Mutations at the interface of a minibinder designed against an HPt domain

The binder covered a largely helical surface of an HPt domain-containing protein from Chitinophagaceae, where aliphatic and aromatic side chains lay among serines, threonines and acidic residues. All structures and effects on binding were computed with a model, and none was measured.

Target sequence: MPIQHPLIDLSYISEISGGDEGYIREVIGIFVDTMATGMLKLSDLIRNNGDFEDIHKQAHFLKSSAGIIKITGVYDSLVKIDGLAKQRTGLDEIKQSLNLIITNYNEALPFLIAGRA

Starting sequence of the 94-residue binder: DEERREELRQVLETVRRLMKESSIDSEESRKEVIKQVIKEVGKDEDMEDMVEEFIYRFKELKEYREEREGSEPSNSRLKRIFEVAAIEIFQDYL

Backbone model:
């Protein structure tokens, strides 16, 4: 395991890849690149009253990445944003979920950066 | 769930094998490779939706990486992006 942090669970990608540490480090790099830009886009959409369809599409996209490199609470919060945006409702709850994602992602990020290829 | 993890491991191995045999340099070649993966895993029923989602995801992951690195990914990195996009799509269909 290239990283140990309470919020980061690499066991899923490790099992999928057969414990290939070099591969896992490359996947972490792809994840960091995706989340760095993708989270800014999601945040801008939510905070600037973007269309619910756009929020849904972006949350759905990031959710799939968060299902592979797991950070506590991030996947579940993206599921909630995705579902609420799809229903075109719950902007306050969407904002609360975004704040949780940002908090946990920012806490995990330095360790992910240190662990990438 | 352990069964899901084993299925995704099988997807990854299938993708790696097929990319040794085929180019992924064009969108058309990437479509052909992912179609074969879907067939071998037994998800033909979802073929059209999965191919569409995969092509979009591959493009988006590639663009995000280009933005962060400031240059087009190497062939080696494109293969990793292909693998990651495939795993991410299949987790929703398995």
């Amino acid at each position: 395991m290239p990283i140990q942090h309470p919020l980061i669970d690499l066991s899923y990608i490790s099992e999928i890849s057969g414990g290939d540490e070099g591969y896992i480090r490359e996947v972490i790099g792809i994840f960091v690149d995706t989340m760095a830009t993708g989270m800014l886009k999601l945040s801008d959409l939510i905070r600037n009253n973007g269309d619910f369809e756009d929020i849904h599409k972006q949350a759905h996209f990031l959710k799939s990445s968060a299902g592979i490199i797991k950070i506590t609470g991030v996947y579940d919060s993206l599921v909630k944003i995705d579902g609420l945006a799809k229903q075109r409702t719950g902007l306050d709850e969407i904002k609360q979920s975004l704040n949780l994602i940002i908090t946990n992602y920012n806490e995990a990020l330095p360790f992910l950066i240190a662990g990438r290829a | 769930d352990e069964e899901r993890r084993e299925e995704l491991r099988q997807v990854l191995e299938t993708v790696r094998r097929l990319m040794k045999e085929s180019s992924i340099d064009s969108e058309e070649s990437r479509k052909e490779v992912i179609k074969q993966v879907i067939k071998e895993v037994g998800k033909d029923e979802d073929m059209e939706d999965m191919v569409e989602e995969f092509i979009y995801r591959f493009k988006e992951l590639k663009e995000y990486r280009e933005e962060r690195e400031g240059s087009e990914p190497s062939n080696s990195r494109l293969k990793r992006i292909f693998e990651v996009a495939a795993i991410e799509i299949f987790q929703d269909y398995l």

Binder helix 1 lay against target Tyr12, Ile16 and Tyr23, helix 3 against target Asp33, Thr34 and Phe61, and helix 4 across target Tyr23, Ile30, Ser65 and Ile68. Each mutant was compared with the parent sequence, meaning the best design at that point. All mutations were in the binder.

The first mutant carried Q91E in helix 4, where the glutamine hydrogen-bonded to the backbone of target Ser64 and packed on target Ile68. Predicted binding was essentially unchanged, and the mutation was not kept. The glutamate lost the backbone bond but bonded to target Tyr12, probably an even exchange.

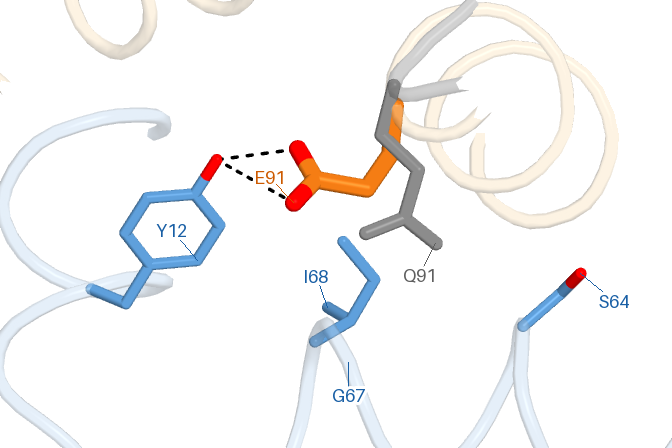
Q91E beside target Tyr12, Ser64 and Ile68, with the old side chain in gray, the new one in orange and target residues in blue. Each close-up shows one of several predicted models, with close polar atoms joined by dashes; a bond that most other predictions lack is treated as absent in the text.

V84Y replaced a helix 4 valine that rested on target Val27 and Ile30. Predicted binding was stronger, and this mutant became the parent sequence. The tyrosine kept that packing, reached target Ser65 and Ile68, and hydrogen-bonded to Ser65. Binder Gln91 also gained a bond to target Tyr12. The larger ring probably filled space that valine left empty while placing its hydroxyl by a polar partner.

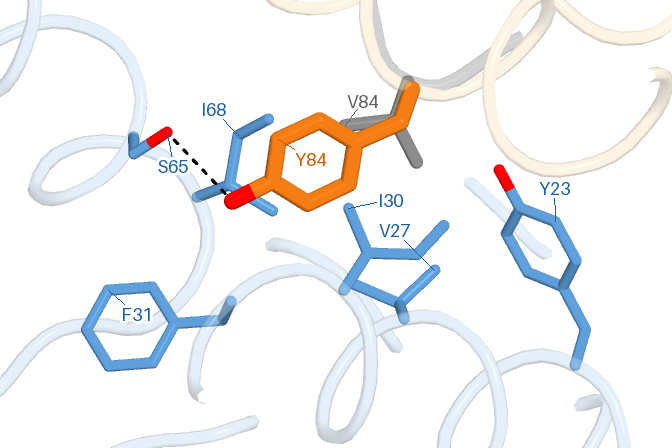
V84Y with target Val27, Ile30, Ser65 and Ile68.

L12F was next combined with Q91E. Binder Leu12, in helix 1, packed on target Ile16, Ser17 and Tyr23, while binder Gln91 bonded to target Tyr12 and Ser64. By the model, this mutant was much less likely to bind. The phenylalanine lost contact with Ile16, and the glutamate lost the Ser64 bond. Since Q91E had been neutral in the starting sequence, the bulky ring was the likelier cause.

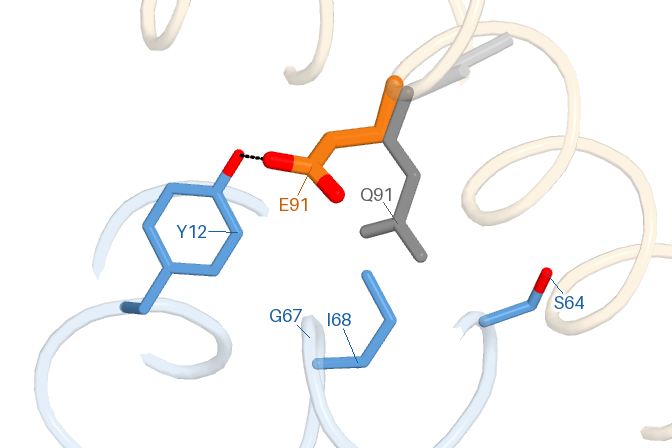
Q91E with target Tyr12, Ser64 and Ile68.

Another mutant paired L12F with E60A, which shortened a helix 3 glutamate lying on target Phe61. Predicted binding was weaker. The alanine still touched Phe61, but the phenylalanine again missed target Ile16, and binder Leu8 lost target Tyr12. The ring may have disturbed the seating of helix 1.

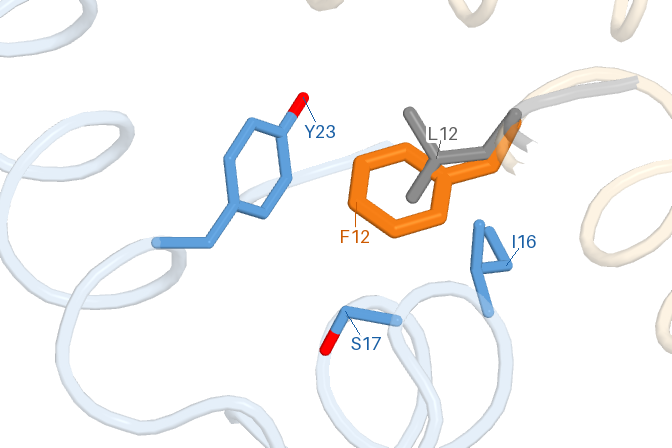
L12F with target Ile16, Ser17 and Tyr23.

L8Y changed a helix 1 leucine that packed on target Tyr12 and Ile16. The model rated binding as much weaker. Although the tyrosine touched the same residues, binder Leu12 lost target Ile16 and binder Asp92 lost its hydrogen bond to target Ser64. The extra bulk probably displaced neighboring contacts.

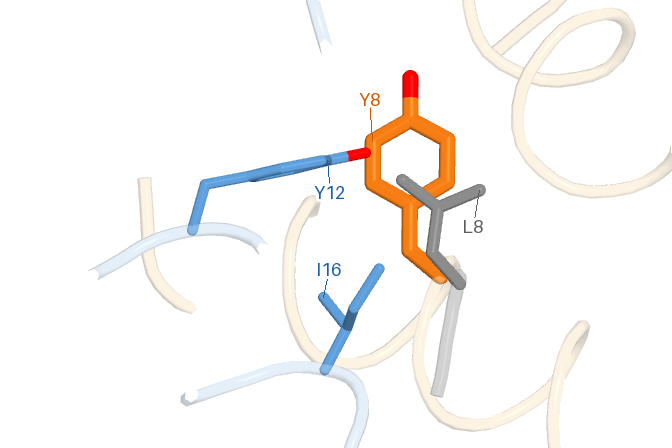
L8Y with target Tyr12 and Ile16.

L12G removed the side chain that lay against target Ile16, Ser17 and Tyr23. Predicted binding fell sharply, and the model could not place the binder with confidence. Glycine offers no side chain for packing and tends to destabilize helices, and either effect could have contributed.

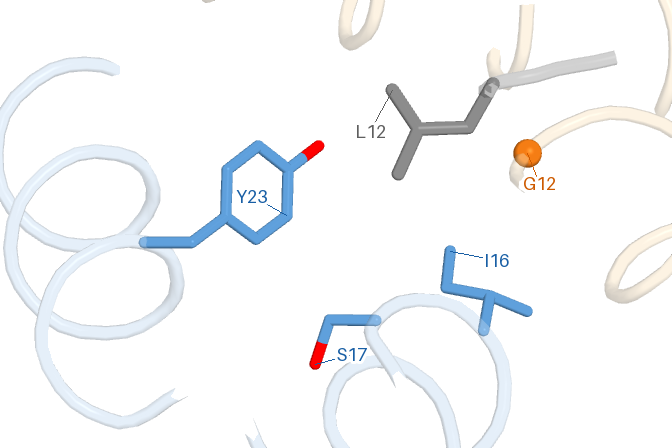
L12G with target Ile16, Ser17 and Tyr23.

R57H and S76R were introduced together. Binder Arg57, in helix 3, packed on target Phe61 and bonded to its backbone, whereas binder Ser76, in helix 4, had no consistent target contact. The mutant was more likely to bind, by the model, and became the parent sequence. The histidine kept only the packing, the new arginine formed a salt bridge with target Glu26, and binder Glu83 gained a hydrogen bond to target Tyr23. The added charge pair was a plausible reason, although neither mutation was tested alone.

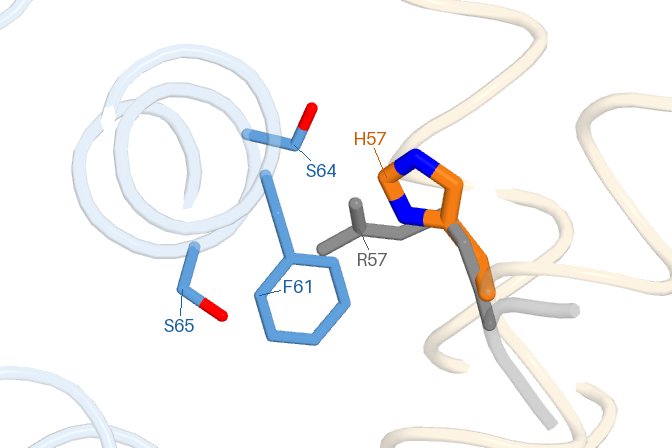
R57H with target Phe61, Ser64 and Ser65.

L12F was then combined with Y56E, changing the leucine on target Ile16, Ser17 and Tyr23 and a helix 3 tyrosine that grazed target Phe61. Predicted binding was far weaker. The glutamate made no lasting contact, and binder Glu83 lost its bond to target Tyr23. The phenylalanine retained the leucine's partners this time, so lost packing at position 12 could not explain the result.

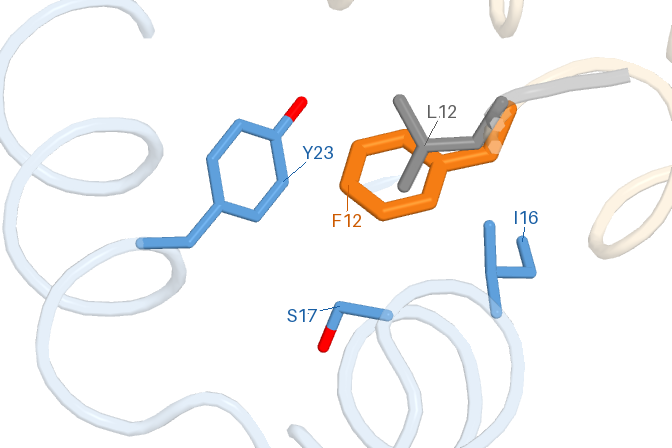
L12F with target Ile16, Ser17 and Tyr23.

A triple mutant carried L12F, K62L and R80V. Besides Leu12, it replaced binder Lys62 in helix 3, which had no regular target partner, and binder Arg80 in helix 4, which packed on target Tyr23 and Glu26. It was much less likely to bind, according to the model. Leucine 62 remained out of contact and the valine added target Ile30, but the phenylalanine lost target Ile16, and hydrogen bonds to target Tyr12 and Tyr23 disappeared. L12F was the common feature of several weakened mutants, though it was never isolated.

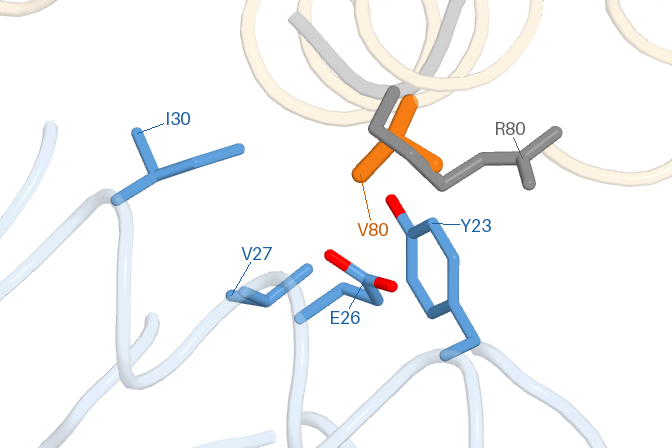
R80V with target Tyr23, Glu26 and Ile30.

R16K, Y64A and R68D were made together. Binder Arg16, in helix 1, brushed target Tyr23. In helix 3, binder Tyr64 covered target Thr34, Thr37, Gly38 and Phe61 and bonded to target Gln58, while binder Arg68 formed a salt bridge with target Asp33. Predicted binding stayed about the same, and the parent sequence was retained. The lysine packed on Tyr23, the alanine touched only Asp33, and the aspartate placed a like charge near Asp33. The tyrosine's contacts and the salt bridge apparently contributed little, unless the lysine offset their loss.

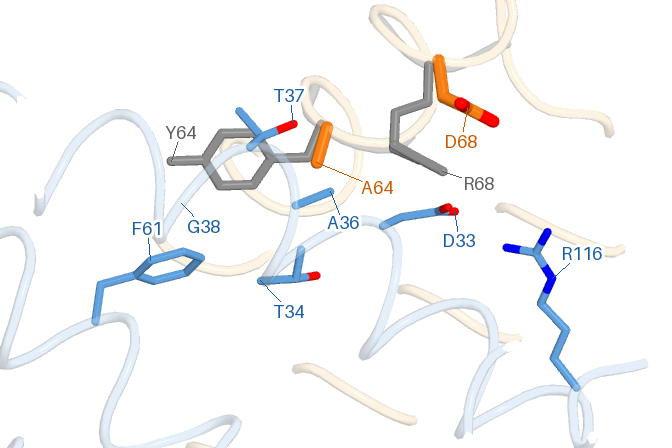
Y64A and R68D with target Asp33, Thr34, Thr37 and Phe61.

The next mutant combined H57F, Y64S and E83L. Binder His57 lay on target Phe61, binder Tyr64 spanned target Thr34 to Phe61, and binder Glu83, in helix 4, bonded to target Tyr23. Binding was predicted to be much weaker. The phenylalanine still packed on Phe61 and the serine bonded to target Thr37, but the leucine could only pack on Tyr23, and binder Arg76 lost its salt bridge to target Glu26. These polar losses along helix 4 may have mattered, but no single mutation could be blamed.

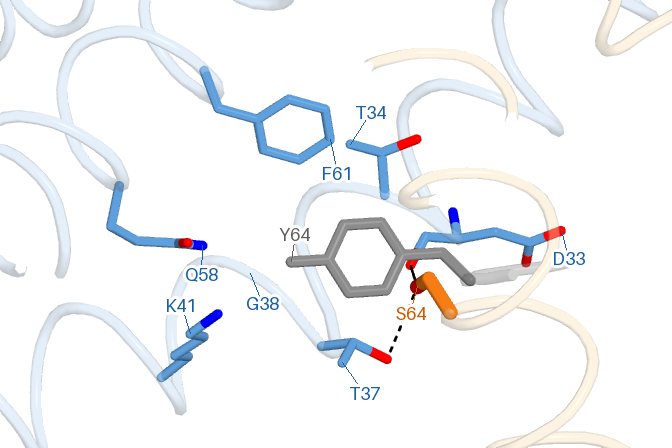
Y64S with target Thr34, Thr37, Gln58 and Phe61.

R9K and Y84L replaced a helix 1 arginine on target Ile16 and the tyrosine that touched target Val27, Ile30, Phe31, Ser65 and Ile68. The model gave weaker binding. The lysine kept Ile16, whereas the leucine reached only Val27 and Ile30, as valine had. The tyrosine's bond to Ser65 was lost, along with nearby bonds from binder Glu83, Glu88 and Gln91, making Y84L the likelier cause.

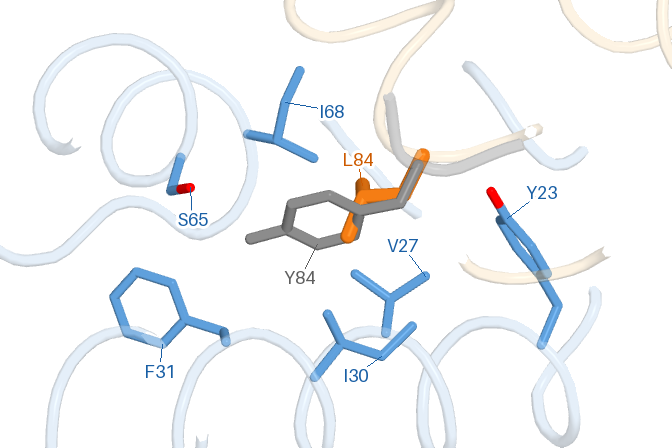
Y84L with target Val27, Ile30, Phe31, Ser65 and Ile68.

Y64A, R65H and R80V were then combined. They replaced the tyrosine spanning target Thr34 to Phe61, a helix 3 arginine paired with target Asp33, and the arginine on target Tyr23 and Glu26. Predicted binding was stronger, so this became the parent sequence. The alanine touched Thr34, the histidine only skimmed Asp33, and the valine added target Ile30. Binder Arg68 lost its salt bridge to Asp33, but binder Arg77 formed one and packed on Ile30. Shorter side chains may have let helix 4 settle more closely, although their individual effects were unresolved.

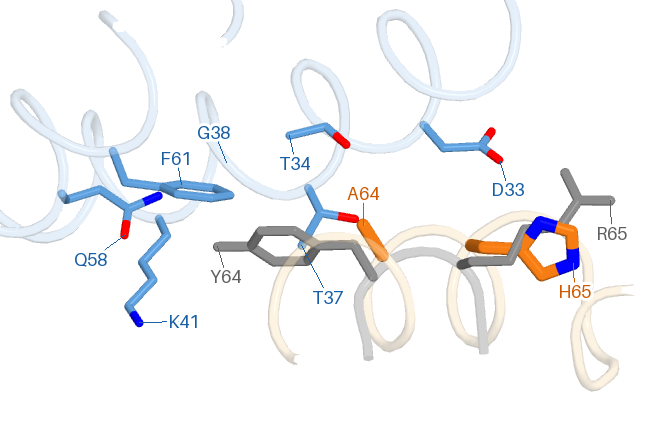
Y64A and R65H with target Asp33, Thr34, Thr37 and Phe61.

Y56L, A64N and R77Q altered the tyrosine on target Phe61, the alanine on target Thr34, and the helix 4 arginine that paired with target Glu26 and Asp33 and packed on target Ile30. By the model, this mutant was less likely to bind. Neither the leucine nor the glutamine held a target contact, and the asparagine made only glancing ones. Binder Arg68 regained Asp33, but this probably did not compensate for removing a positive charge that served both acidic residues.

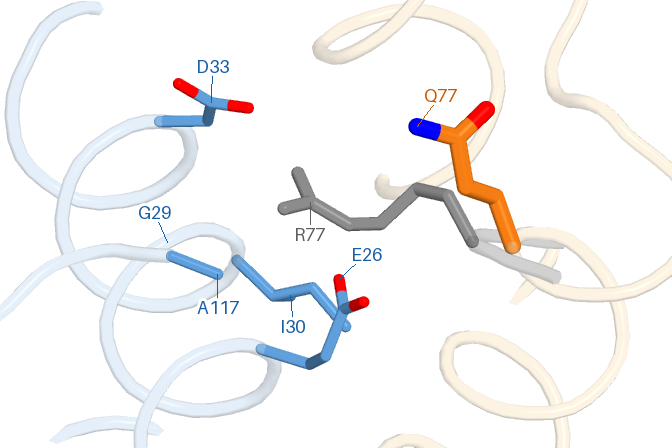
R77Q with target Glu26, Ile30 and Asp33.

Y56I alone replaced the tyrosine on target Phe61. The model showed no appreciable change in binding, and the mutation was not kept. The isoleucine had no stable target contact, suggesting that this packing was dispensable and that Y56L had contributed little to the preceding loss.

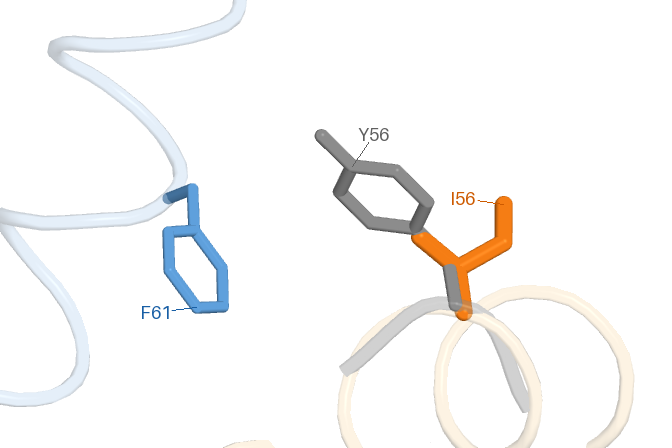
Y56I with target Phe61.

E60K reversed the charge of the binder glutamate lying on target Phe61. Predicted binding remained similar, and the parent sequence stood. The lysine still packed on Phe61 despite approaching the like charge of target Lys41, so charge seemed to matter little here.

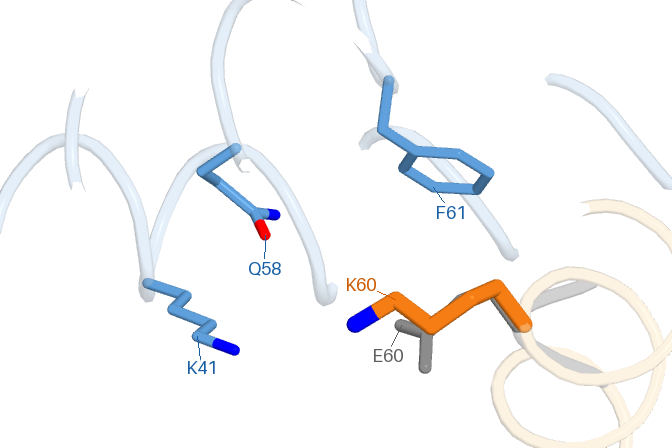
E60K with target Lys41 and Phe61.

The best design carried R57H, Y64A, R65H, S76R, R80V and V84Y. Its predicted binding was much stronger than that of the starting sequence, and its interface was modelled with confidence.

Final binder sequence: DEERREELRQVLETVRRLMKESSIDSEESRKEVIKQVIKEVGKDEDMEDMVEEFIYHFKELKEAHEEREGSEPSNRRLKVIFEYAAIEIFQDYL

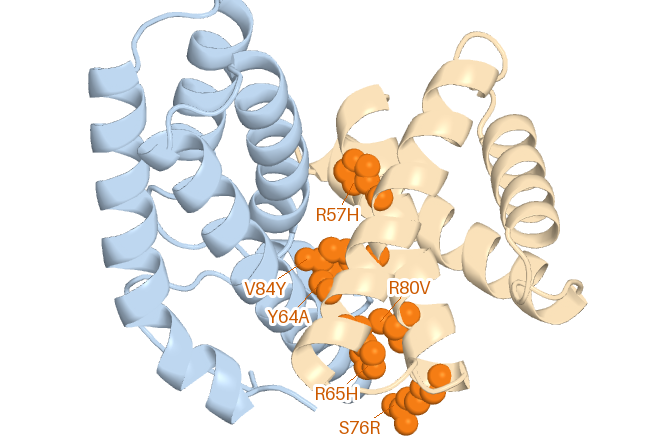
The final complex, with the target in pale blue, the binder in pale orange and side chains that differ from the start as orange spheres.

Overall, the predictions favored leucine at binder positions 8 and 12, against target Tyr12, Ile16 and Tyr23. Tyrosine at 8 and glycine at 12 were strongly disfavored, and every mutant with phenylalanine at 12 fared worse. At binder position 84 they favored tyrosine over smaller aliphatic residues, with the ring spanning target Val27, Ile30, Phe31 and Ile68 and the hydroxyl bonded to target Ser65. Evidence from combined mutations supported arginines at 76 and 77 facing target Glu26 and Asp33, with valine at 80 on target Ile30. Polar residues at 83, 88 and 91 supplied hydrogen bonds to target Tyr23, Ser65, Tyr12 and Ser64. Helix 3 tolerated changes at 56 and 60 and needed no large side chain at 64. The predictions thus favored preserving the helix 1 leucines and the aromatic, charged and hydrogen-bonding contacts of helix 4, while avoiding added bulk at 8 and 12.